Substitutions in an antibody against an Acidimicrobiia ATP-binding protein

The target, an ATP-binding protein from Acidimicrobiia or one domain of it: MSGVANHTIEIEIPPRPDYVSLVRVVVAAAAELDPSLEPPRVDDLRVAVSEATTNAIQAHIRSGCTRPVRVSCQRSGGQVSVVVSDEGPGFDADALLQATPSDTPVRLGRESGMGISIMRALADESSIDSGPHGTDVHLRFEQP

The starting antibody Fv: VH: EVQLQESGAELMKPGASVKISCKATGYDILFHRNEWIKQRPGHSLEWIGEIRNLRGKTYYNEKVKGKVTFTADASSNTAYMQLSSLTSEDSAVYYCARNNIDSNYWGQGTTLTVSS VL: DIELTQSPATLSVTPGDSVSLSCRASQSVKKFLHWYQQKSHESPRLLIKYASARMSGIPSRFSGSGSGTDFTLSINSVETEDFGVYFCQQLGPRPYTFGGGTKLDIK

Here is the predicted structure of the unmutated complex.
């Protein structure tokens, strides 16, 4: 057994939407330590991490999972990497990419599929590892 | 470019141990899982297991329980698979892979030959 | 372990023919099924993720369909570079098992 990251800060939050702001504050504070990411990059990080955390919380709520969502944050050489982990049933990426047709205007709130596009646009690197055991979303932000 | 470069072919005697390496370039293995897959000549692919490096969790196919150990070294960005107590049944090509929702990368394969 | 049964074991076709390859799972894997192509002495090449999502750089003549237990890989107008062995893999529960393969041969 190896590969344990000794340099990560990890938090666990209840699967409740009101905890998204806590995650955002924690990861932004980590990104602002010396050497700080530039402010626009910290803003991008806030948005991308909020979307990933919201998706993870929603996965737990929809499946009735009461276990925490986990968020890991690591700084290395002017980079910030964030991993958001859930234990939901995973998502069908093809269905998400195809399923965002609007049925009614009231139900057109942001869904996880739109959040994925935003995360990919804002992070310097993004990857998603999803299956029946859950989803890990990795986002990396670099100094310019 | 993402690349997975495996160690070279191995010729081993029964009972020995071998350690196959998989060096990653273009990404940090800490934040991704690494998979290992076996293919004997003329047979299908067999999933051996995976290591999820961030938290150090490993998952092994029950068929290889006690034979295989996964490790990784973040400083060299390299994943390893050790096989012990080799028999002729372990003769195969061994692949390392990284599989995500929108990407899939495989090493070139390491041929292991175990002969008495 | 989930067993994946691929059929037929071998297909002999002429370039230009259209073919369908079957993969059947012993229990539902939802859409967590991938299709690979493997040519002699090469690493597998991922063609289709999650039953129907074609990978970047894969020709549009390849398509995948199905969910649950029954999955199909279709190749419209087979080309000579398409010959090789095709495997399905399920990514539902561990272990992430593979099918036995379908060999696509030139007639």
């Amino acid at each position: 057994m190896s590969g344990v990251a000794n340099h990560t800060i990890e938090i666990e939050i209840p699967p409740r939407p009101d905890y998204v702001s806590l995650v955002r504050v924690v990861v932004a504070a980590a990104a602002e330590l010396d050497p700080s990411l530039e402010p626009p990059r910290v803003d991008d990080l806030r948005v991308a991490v909020s979307e990933a955390t919201t998706n993870a919380i929603q996965a737990h709520i929809r499946s009735g999972c009461t276990r925490p969502v986990r968020v890991s944050c690591q700084r290395s050489g002017g980079q910030v990497s964030v991993v958001v982990s859930d234990e939901g049933p995973g998502f069908d990426a093809d269905a998400l990419l195809q399923a965002t047709p609007s049925d009614t205007p009231v139900r057109l709130g942001r869904e996880s599929g739109m959040g994925i596009s935003i995360m990919r646009a804002l992070a310097d690197e993004s990857s998603i590892d999803s299956g029946p055991h859950g989803t890990d979303v990795h986002l990396r932000f670099e100094q310019p | 470019e993402v690349q997975l470069q495996e160690s070279g072919a191995e010729l081993m005697k029964p009972g020995a141990s071998v350690k196959i390496s998989c060096k990653a370039t273009g990404y940090d293995i800490l934040f991704h899982r690494n998979e290992w897959i076996k293919q004997r000549p003329g047979h299908s692919l067999e999933w051996i297991g995976e290591i999820r490096n961030l938290r150090g969790k490993t998952y092994y196919n029950e068929k290889v329980k006690g034979k295989v150990t996964f490790t990784a070294d973040a400083s060299s960005n390299t994943a390893y698979m050790q096989l012990s107590s080799l028999t002729s049944e372990d003769s195969a090509v061994y692949y390392c892979a990284r599989n995500n929702i929108d990407s899939n990368y495989w090493g070139q394969g390491t041929t292991l030959t175990v002969s008495s | 372990d989930i067993e994946l049964t691929q059929s037929p074991a071998t297909l002999s076709v002429t370039p230009g023919d259209s073919v369908s390859l079957s993969c059947r799972a012993s229990q539902s894997v939802k859409k967590f099924l991938h299709w690979y192509q493997q040519k002699s002495h090469e690493s597998p090449r991922l063609l289709i993720k999650y039953a129907s999502a074609r990978m970047s750089g894969i020709p549009s003549r390849f398509s995948g369909s199905g969910s649950g237990t029954d999955f199909t890989l279709s190749i419209n107008s087979v080309e000579t570079e398409d010959f090789g062995v095709y495997f399905c893999q399920q990514l539902g529960p561990r272990p992430y098992t593979f099918g036995g393969g379908t060999k696509l041969d030139i007639k």

The site spans target strands bearing Arg70, Val83, Ile128, Asp129 and Asp136, a loop at Pro132, and helical residues including Asp94 and Arg120. Numbering runs sequentially along each chain, without an antibody scheme. All structures and effects on binding are computed, not measured. Each design is compared with the parent, the best design so far.

What do heavy-chain L30I and R33S do together?

Prediction: They are expected to impair binding greatly. Leu30 only grazes target Gln74, whereas Arg33 lies against target Asp129 in a salt bridge. No reliable pose emerges, but serine's inability to pair charges is the likelier cause.

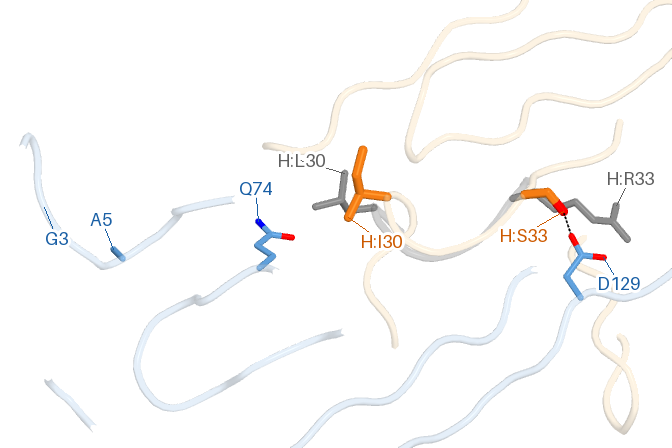
Heavy-chain R33S and L30I, with old side chains gray, new ones orange, and target residues including Gln74 and Asp129 blue. Only one of the repeated predictions is pictured each time, with dashes for its possible hydrogen bonds; the text follows the consensus of the predictions, so the two can differ.

How does a design with light-chain K31Y and S52N fare?

Prediction: Modelled binding is impaired. Both parent residues hold target Asp94, Lys31 by a salt bridge and Ser52 by a hydrogen bond. The new contacts are uncertain, though removing the charge and lengthening the hydrogen-bonding side chain may loosen that hold.

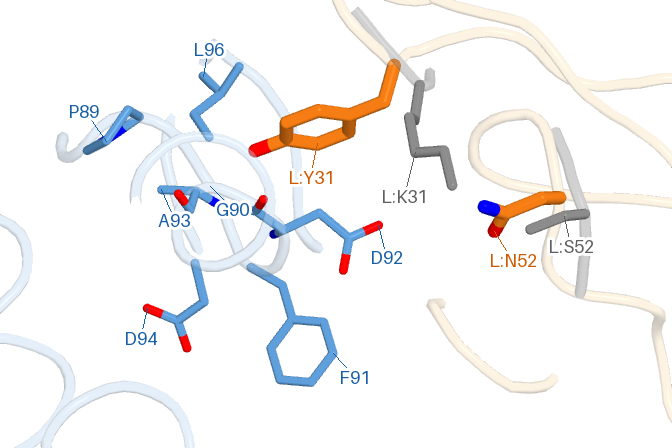
Light-chain K31Y and S52N near target Asp92, Ala93 and Asp94.

What follows from heavy-chain H32N with light-chain Y50I?

Prediction: A large loss of binding is expected. His32 just reaches target Ser127 and His138, and Tyr50 brushes target Asp94 and Ser130. These slight contacts do not explain the loss, and the new complex cannot be placed with confidence.

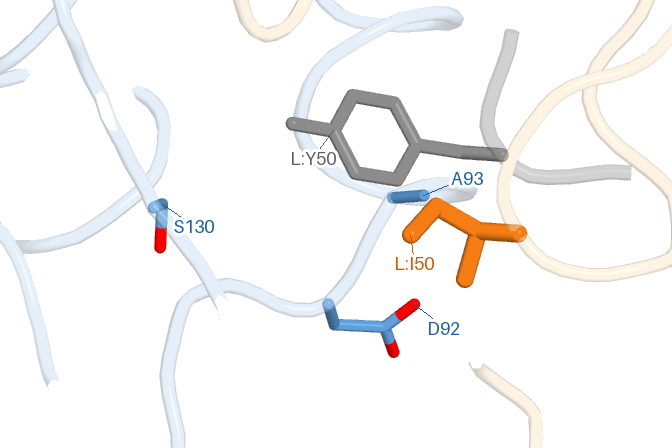
Light-chain Y50I near target Asp92, Ala93 and Ser130.

What does heavy-chain R55W do?

Prediction: It is predicted to impair binding severely. Arg55 forms a salt bridge with target Glu10 and hydrogen bonds with target Ser72 and Ser85, although it lies against the target's like-charged Arg70. Tryptophan gives up the charge, and its placement here is unresolved.

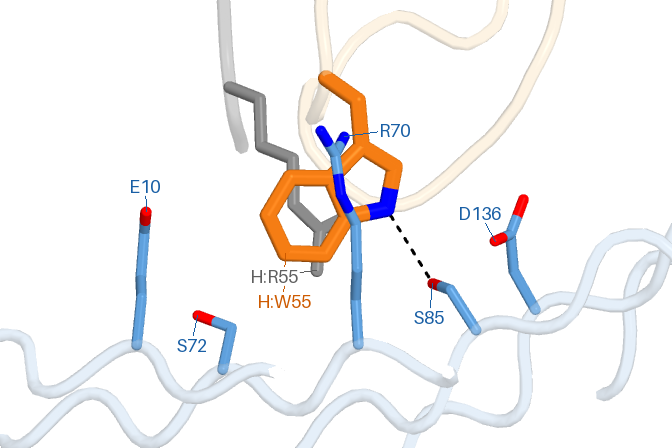
Heavy-chain R55W among target Glu10, Arg70, Ser72 and Ser85.

How do heavy-chain L30V and L54D affect binding?

Prediction: Computed binding falls sharply, with no dependable pose. Leu30 is marginal to the interface, but Leu54 rests on target Val83. Pressing a carboxylate against that hydrophobic side chain is probably costly, though the two substitutions are not separated.

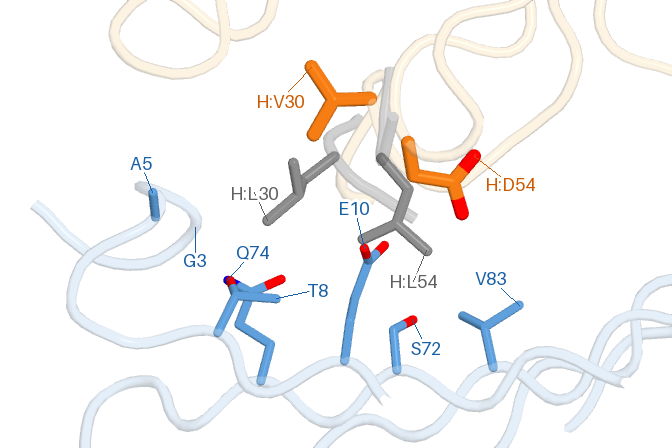
Heavy-chain L54D and L30V near target Ser72, Gln74 and Val83.

What about heavy-chain F31V with light-chain A53N?

Prediction: The pair is predicted to impair binding greatly. The Phe31 ring covers target Gln74, Ser81, Val83 and His138, while Ala53 hardly meets target Asp94. Valine is plausibly too small for the ring's patch, but no trustworthy structure confirms this.

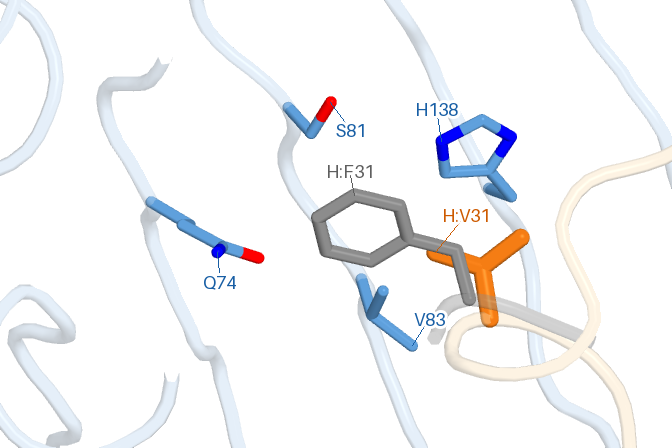
Heavy-chain F31V with target Gln74, Ser81, Val83 and His138.

What happens when heavy-chain R55W comes with heavy-chain I101V?

Prediction: Modelled binding improves, and this design becomes the parent. Trp55 lies across target Glu10, Arg70, Ser72 and Ser85, hydrogen bonding to Ser85. Val101 keeps isoleucine's packing and backbone hydrogen bond with target Ile128, and also meets target Leu96.

The pose shifts: target Asp129 loses its salt bridge to heavy-chain Arg52 and its packing with heavy-chain Arg33 but meets heavy-chain Asn100, while light-chain Tyr50 reaches target Leu96. Since R55W alone fares badly, the smaller valine may permit a seating that accommodates tryptophan. I101V is not tested alone.

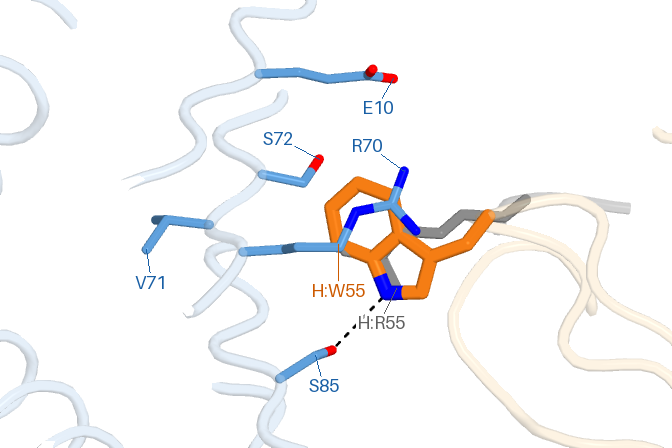
Heavy-chain R55W with target Glu10, Arg70, Val71, Ser72 and Ser85.

What is the effect of heavy-chain R52S on this parent?

Prediction: Binding is expected to be much impaired. Arg52 still forms a salt bridge with target Asp136. The new pose is uncertain, but short, neutral serine presumably cannot replace that link.

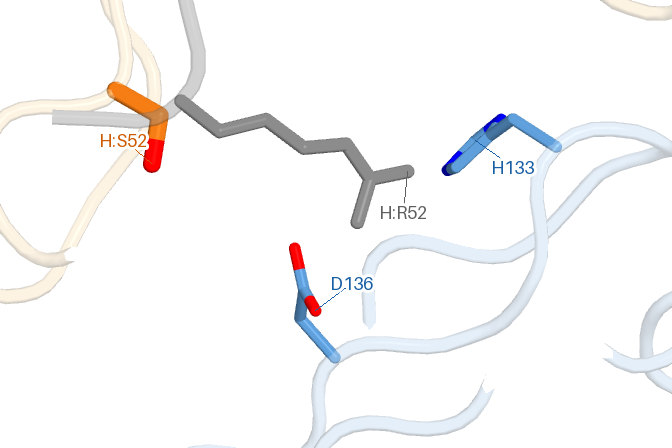
Heavy-chain R52S near target His133 and Asp136.

How does light-chain L91Y fare?

Prediction: It is predicted to impair binding. Leucine and tyrosine both merely skim target Pro132, so the contacts offer no explanation.

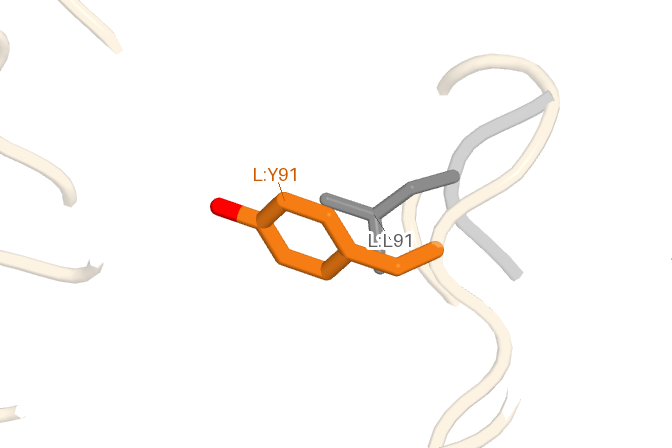
Light-chain L91Y, with no target residue near enough to draw.

What does heavy-chain K57L do?

Prediction: Computed binding drops steeply. Lys57 lightly touches target Arg70 and Glu87, and leucine makes no lasting contact. A hydrophobic side chain may suit these charged neighbours poorly, though the size of the loss is unexplained.

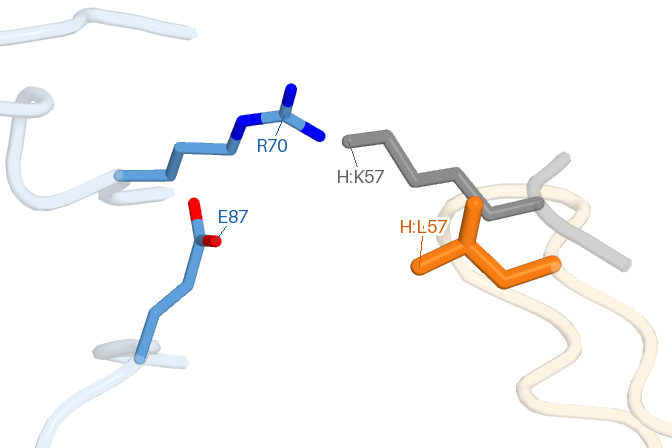
Heavy-chain K57L near target Arg70 and Glu87.

What about heavy-chain K57E with light-chain L91T?

Prediction: Together they are predicted to improve binding, and both enter the parent. Glu57 forms a salt bridge with target Arg70, where lysine offered a like charge, although heavy-chain Arg52 now also sits near that arginine. Thr91, like leucine, only skims target Pro132. The salt bridge is the more evident explanation, but neither substitution is isolated.

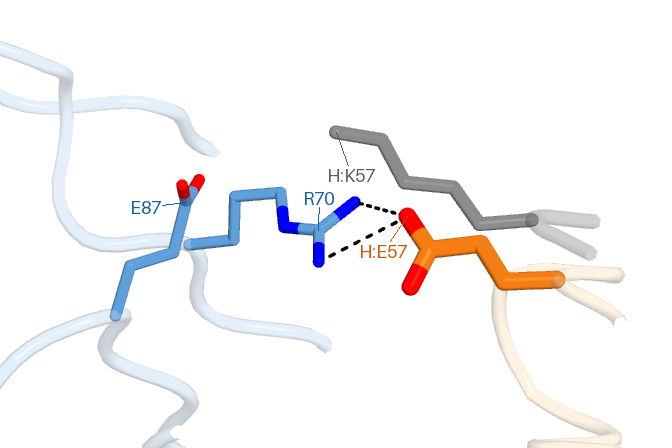
Heavy-chain K57E near target Arg70 and Glu87.

What follows from heavy-chain E57K with light-chain F32Y?

Prediction: Modelled binding is greatly impaired. Restoring lysine removes the salt bridge to target Arg70 and leaves no stable contact, while Tyr32 rests on target Pro132 as phenylalanine does. Heavy-chain Asp102 gains contact with target Pro101. The result fits a preference for an acid at heavy-chain position 57, though the added tyrosine hydroxyl may also matter.

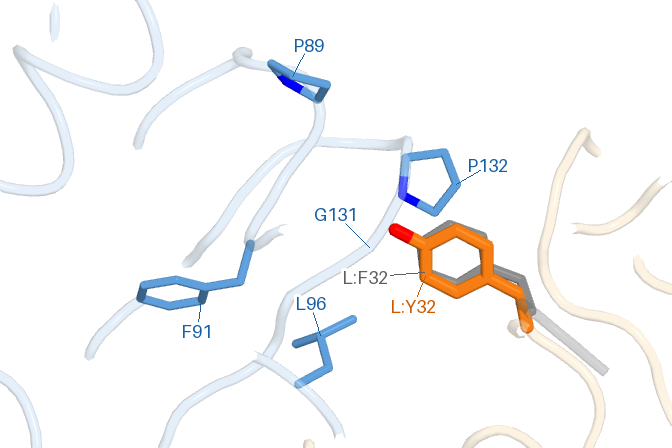
Light-chain F32Y near target Phe91, Leu96 and Pro132.

How does heavy-chain N100F affect binding?

Prediction: A large impairment is expected. Asn100 sits against target Ile128, whereas phenylalanine lies on target Ser127 and Asp129. The antibody shifts, gaining contacts that include a salt bridge from heavy-chain Arg33 to target Asp136, but parting light-chain Tyr50 from target Leu96. The bulky ring may force a poorer overall fit.

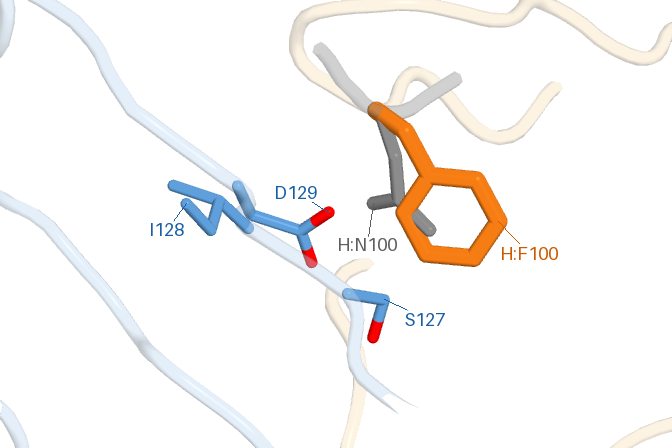
Heavy-chain N100F beside target Ser127, Ile128 and Asp129.

What does light-chain R94Y do?

Prediction: Computed binding is essentially unchanged, and the parent stays. Tyrosine keeps arginine's contact with target His133 and adds target Pro132. As the pose moves, heavy-chain Arg33 trades its salt bridge to target Asp129 for packing and hydrogen bonds, and heavy-chain Trp55 and Asn100 lose some packing. Gains and losses may cancel.

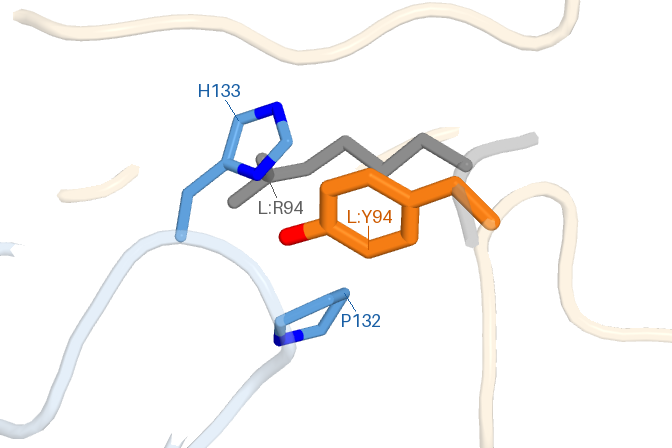
Light-chain R94Y beside target Pro132 and His133.

How does heavy-chain N100E fare?

Prediction: It is predicted to improve binding and joins the parent. The side chain moves from target Ile128 to target Asp129, and light-chain Tyr50 gains contact with target Ala93. Neighbouring acids would ordinarily repel, so the contacts do not readily explain the gain. Heavy-chain Arg33, also paired with that aspartate, may temper the repulsion.

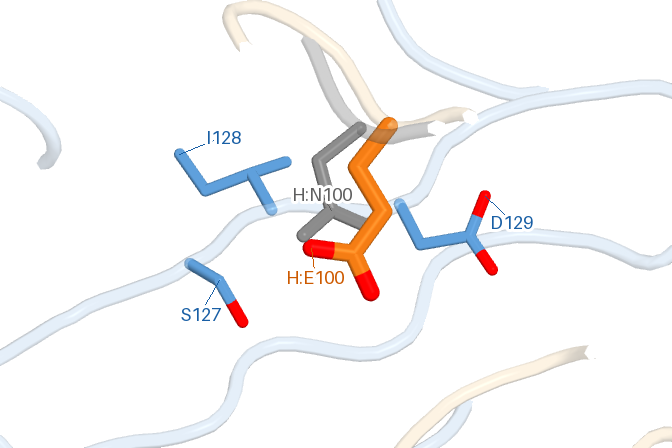
Heavy-chain N100E beside target Ser127, Ile128 and Asp129.

What does light-chain R94Y do with heavy-chain Glu100 in place?

Prediction: Here it impairs modelled binding. Arg94 only brushes target Pro132 and His133, while tyrosine settles against His133. Contacts appear elsewhere with target Leu96, Ala99 and Pro101, and light-chain Tyr50 leaves target Ala93. The cause is unclear, but a substitution's effect evidently depends on its parent.

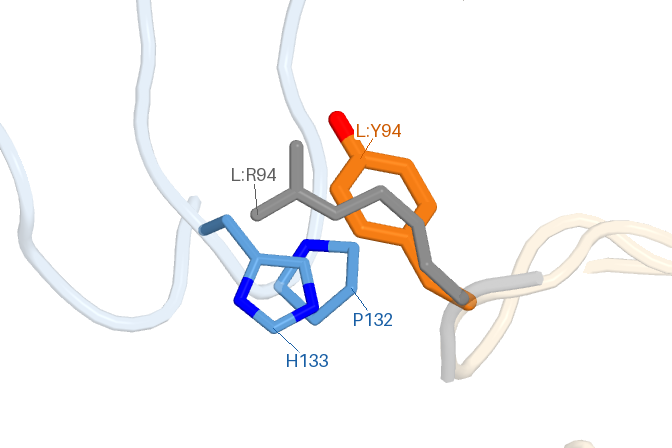
Light-chain R94Y with target Pro132 and His133.

What is the effect of light-chain Y96A?

Prediction: Binding is expected to stay about the same, and the parent is kept. Alanine gives up tyrosine's contact with target Pro132, suggesting that it is dispensable. The changes elsewhere match those of the preceding design, so they alone are unlikely to explain that design's loss.

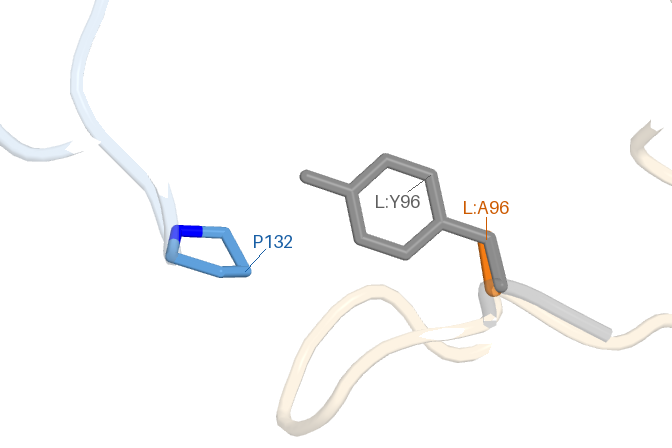
Light-chain Y96A near target Pro132.

The best design carries heavy-chain R55W, K57E, N100E and I101V with light-chain L91T, and is predicted to bind far better than the start, through a confidently modelled interface: VH: EVQLQESGAELMKPGASVKISCKATGYDILFHRNEWIKQRPGHSLEWIGEIRNLWGETYYNEKVKGKVTFTADASSNTAYMQLSSLTSEDSAVYYCARNEVDSNYWGQGTTLTVSS VL: DIELTQSPATLSVTPGDSVSLSCRASQSVKKFLHWYQQKSHESPRLLIKYASARMSGIPSRFSGSGSGTDFTLSINSVETEDFGVYFCQQTGPRPYTFGGGTKLDIK

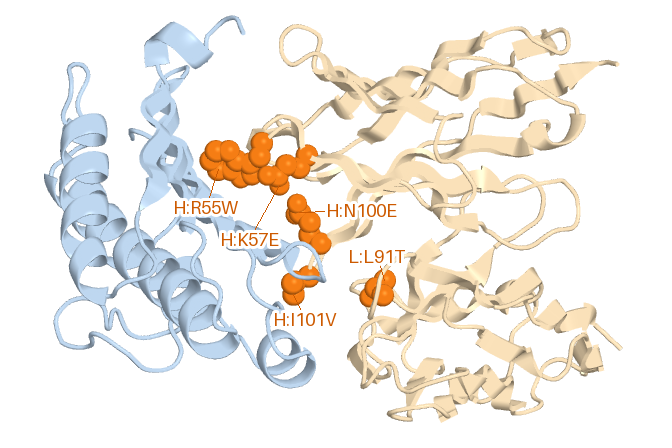
The final complex, with the target pale blue, the antibody pale orange and substituted side chains as orange spheres.

The predictions favor hydrophobic heavy-chain Phe31 and Leu54 over target Val83, supported by complementary charges. Heavy-chain Arg33, Arg52, Glu57 and Asp102 pair with target Asp129, Asp136, Arg70 and Arg120 respectively, and light-chain Lys31 pairs with target Asp94. They favor the broad ring of heavy-chain Trp55 when accompanied by Val101, whose backbone bonds to target Ile128, and glutamate at heavy-chain position 100. Light-chain Tyr50 and Ala53 add packing at target Leu97.

They disfavor designs that shorten heavy-chain Arg33 or Arg52 to serine, shrink or charge the hydrophobic patch, or place leucine at heavy-chain position 57. Aromatic rings at heavy-chain position 100 or light-chain position 91 are also predicted to impair binding.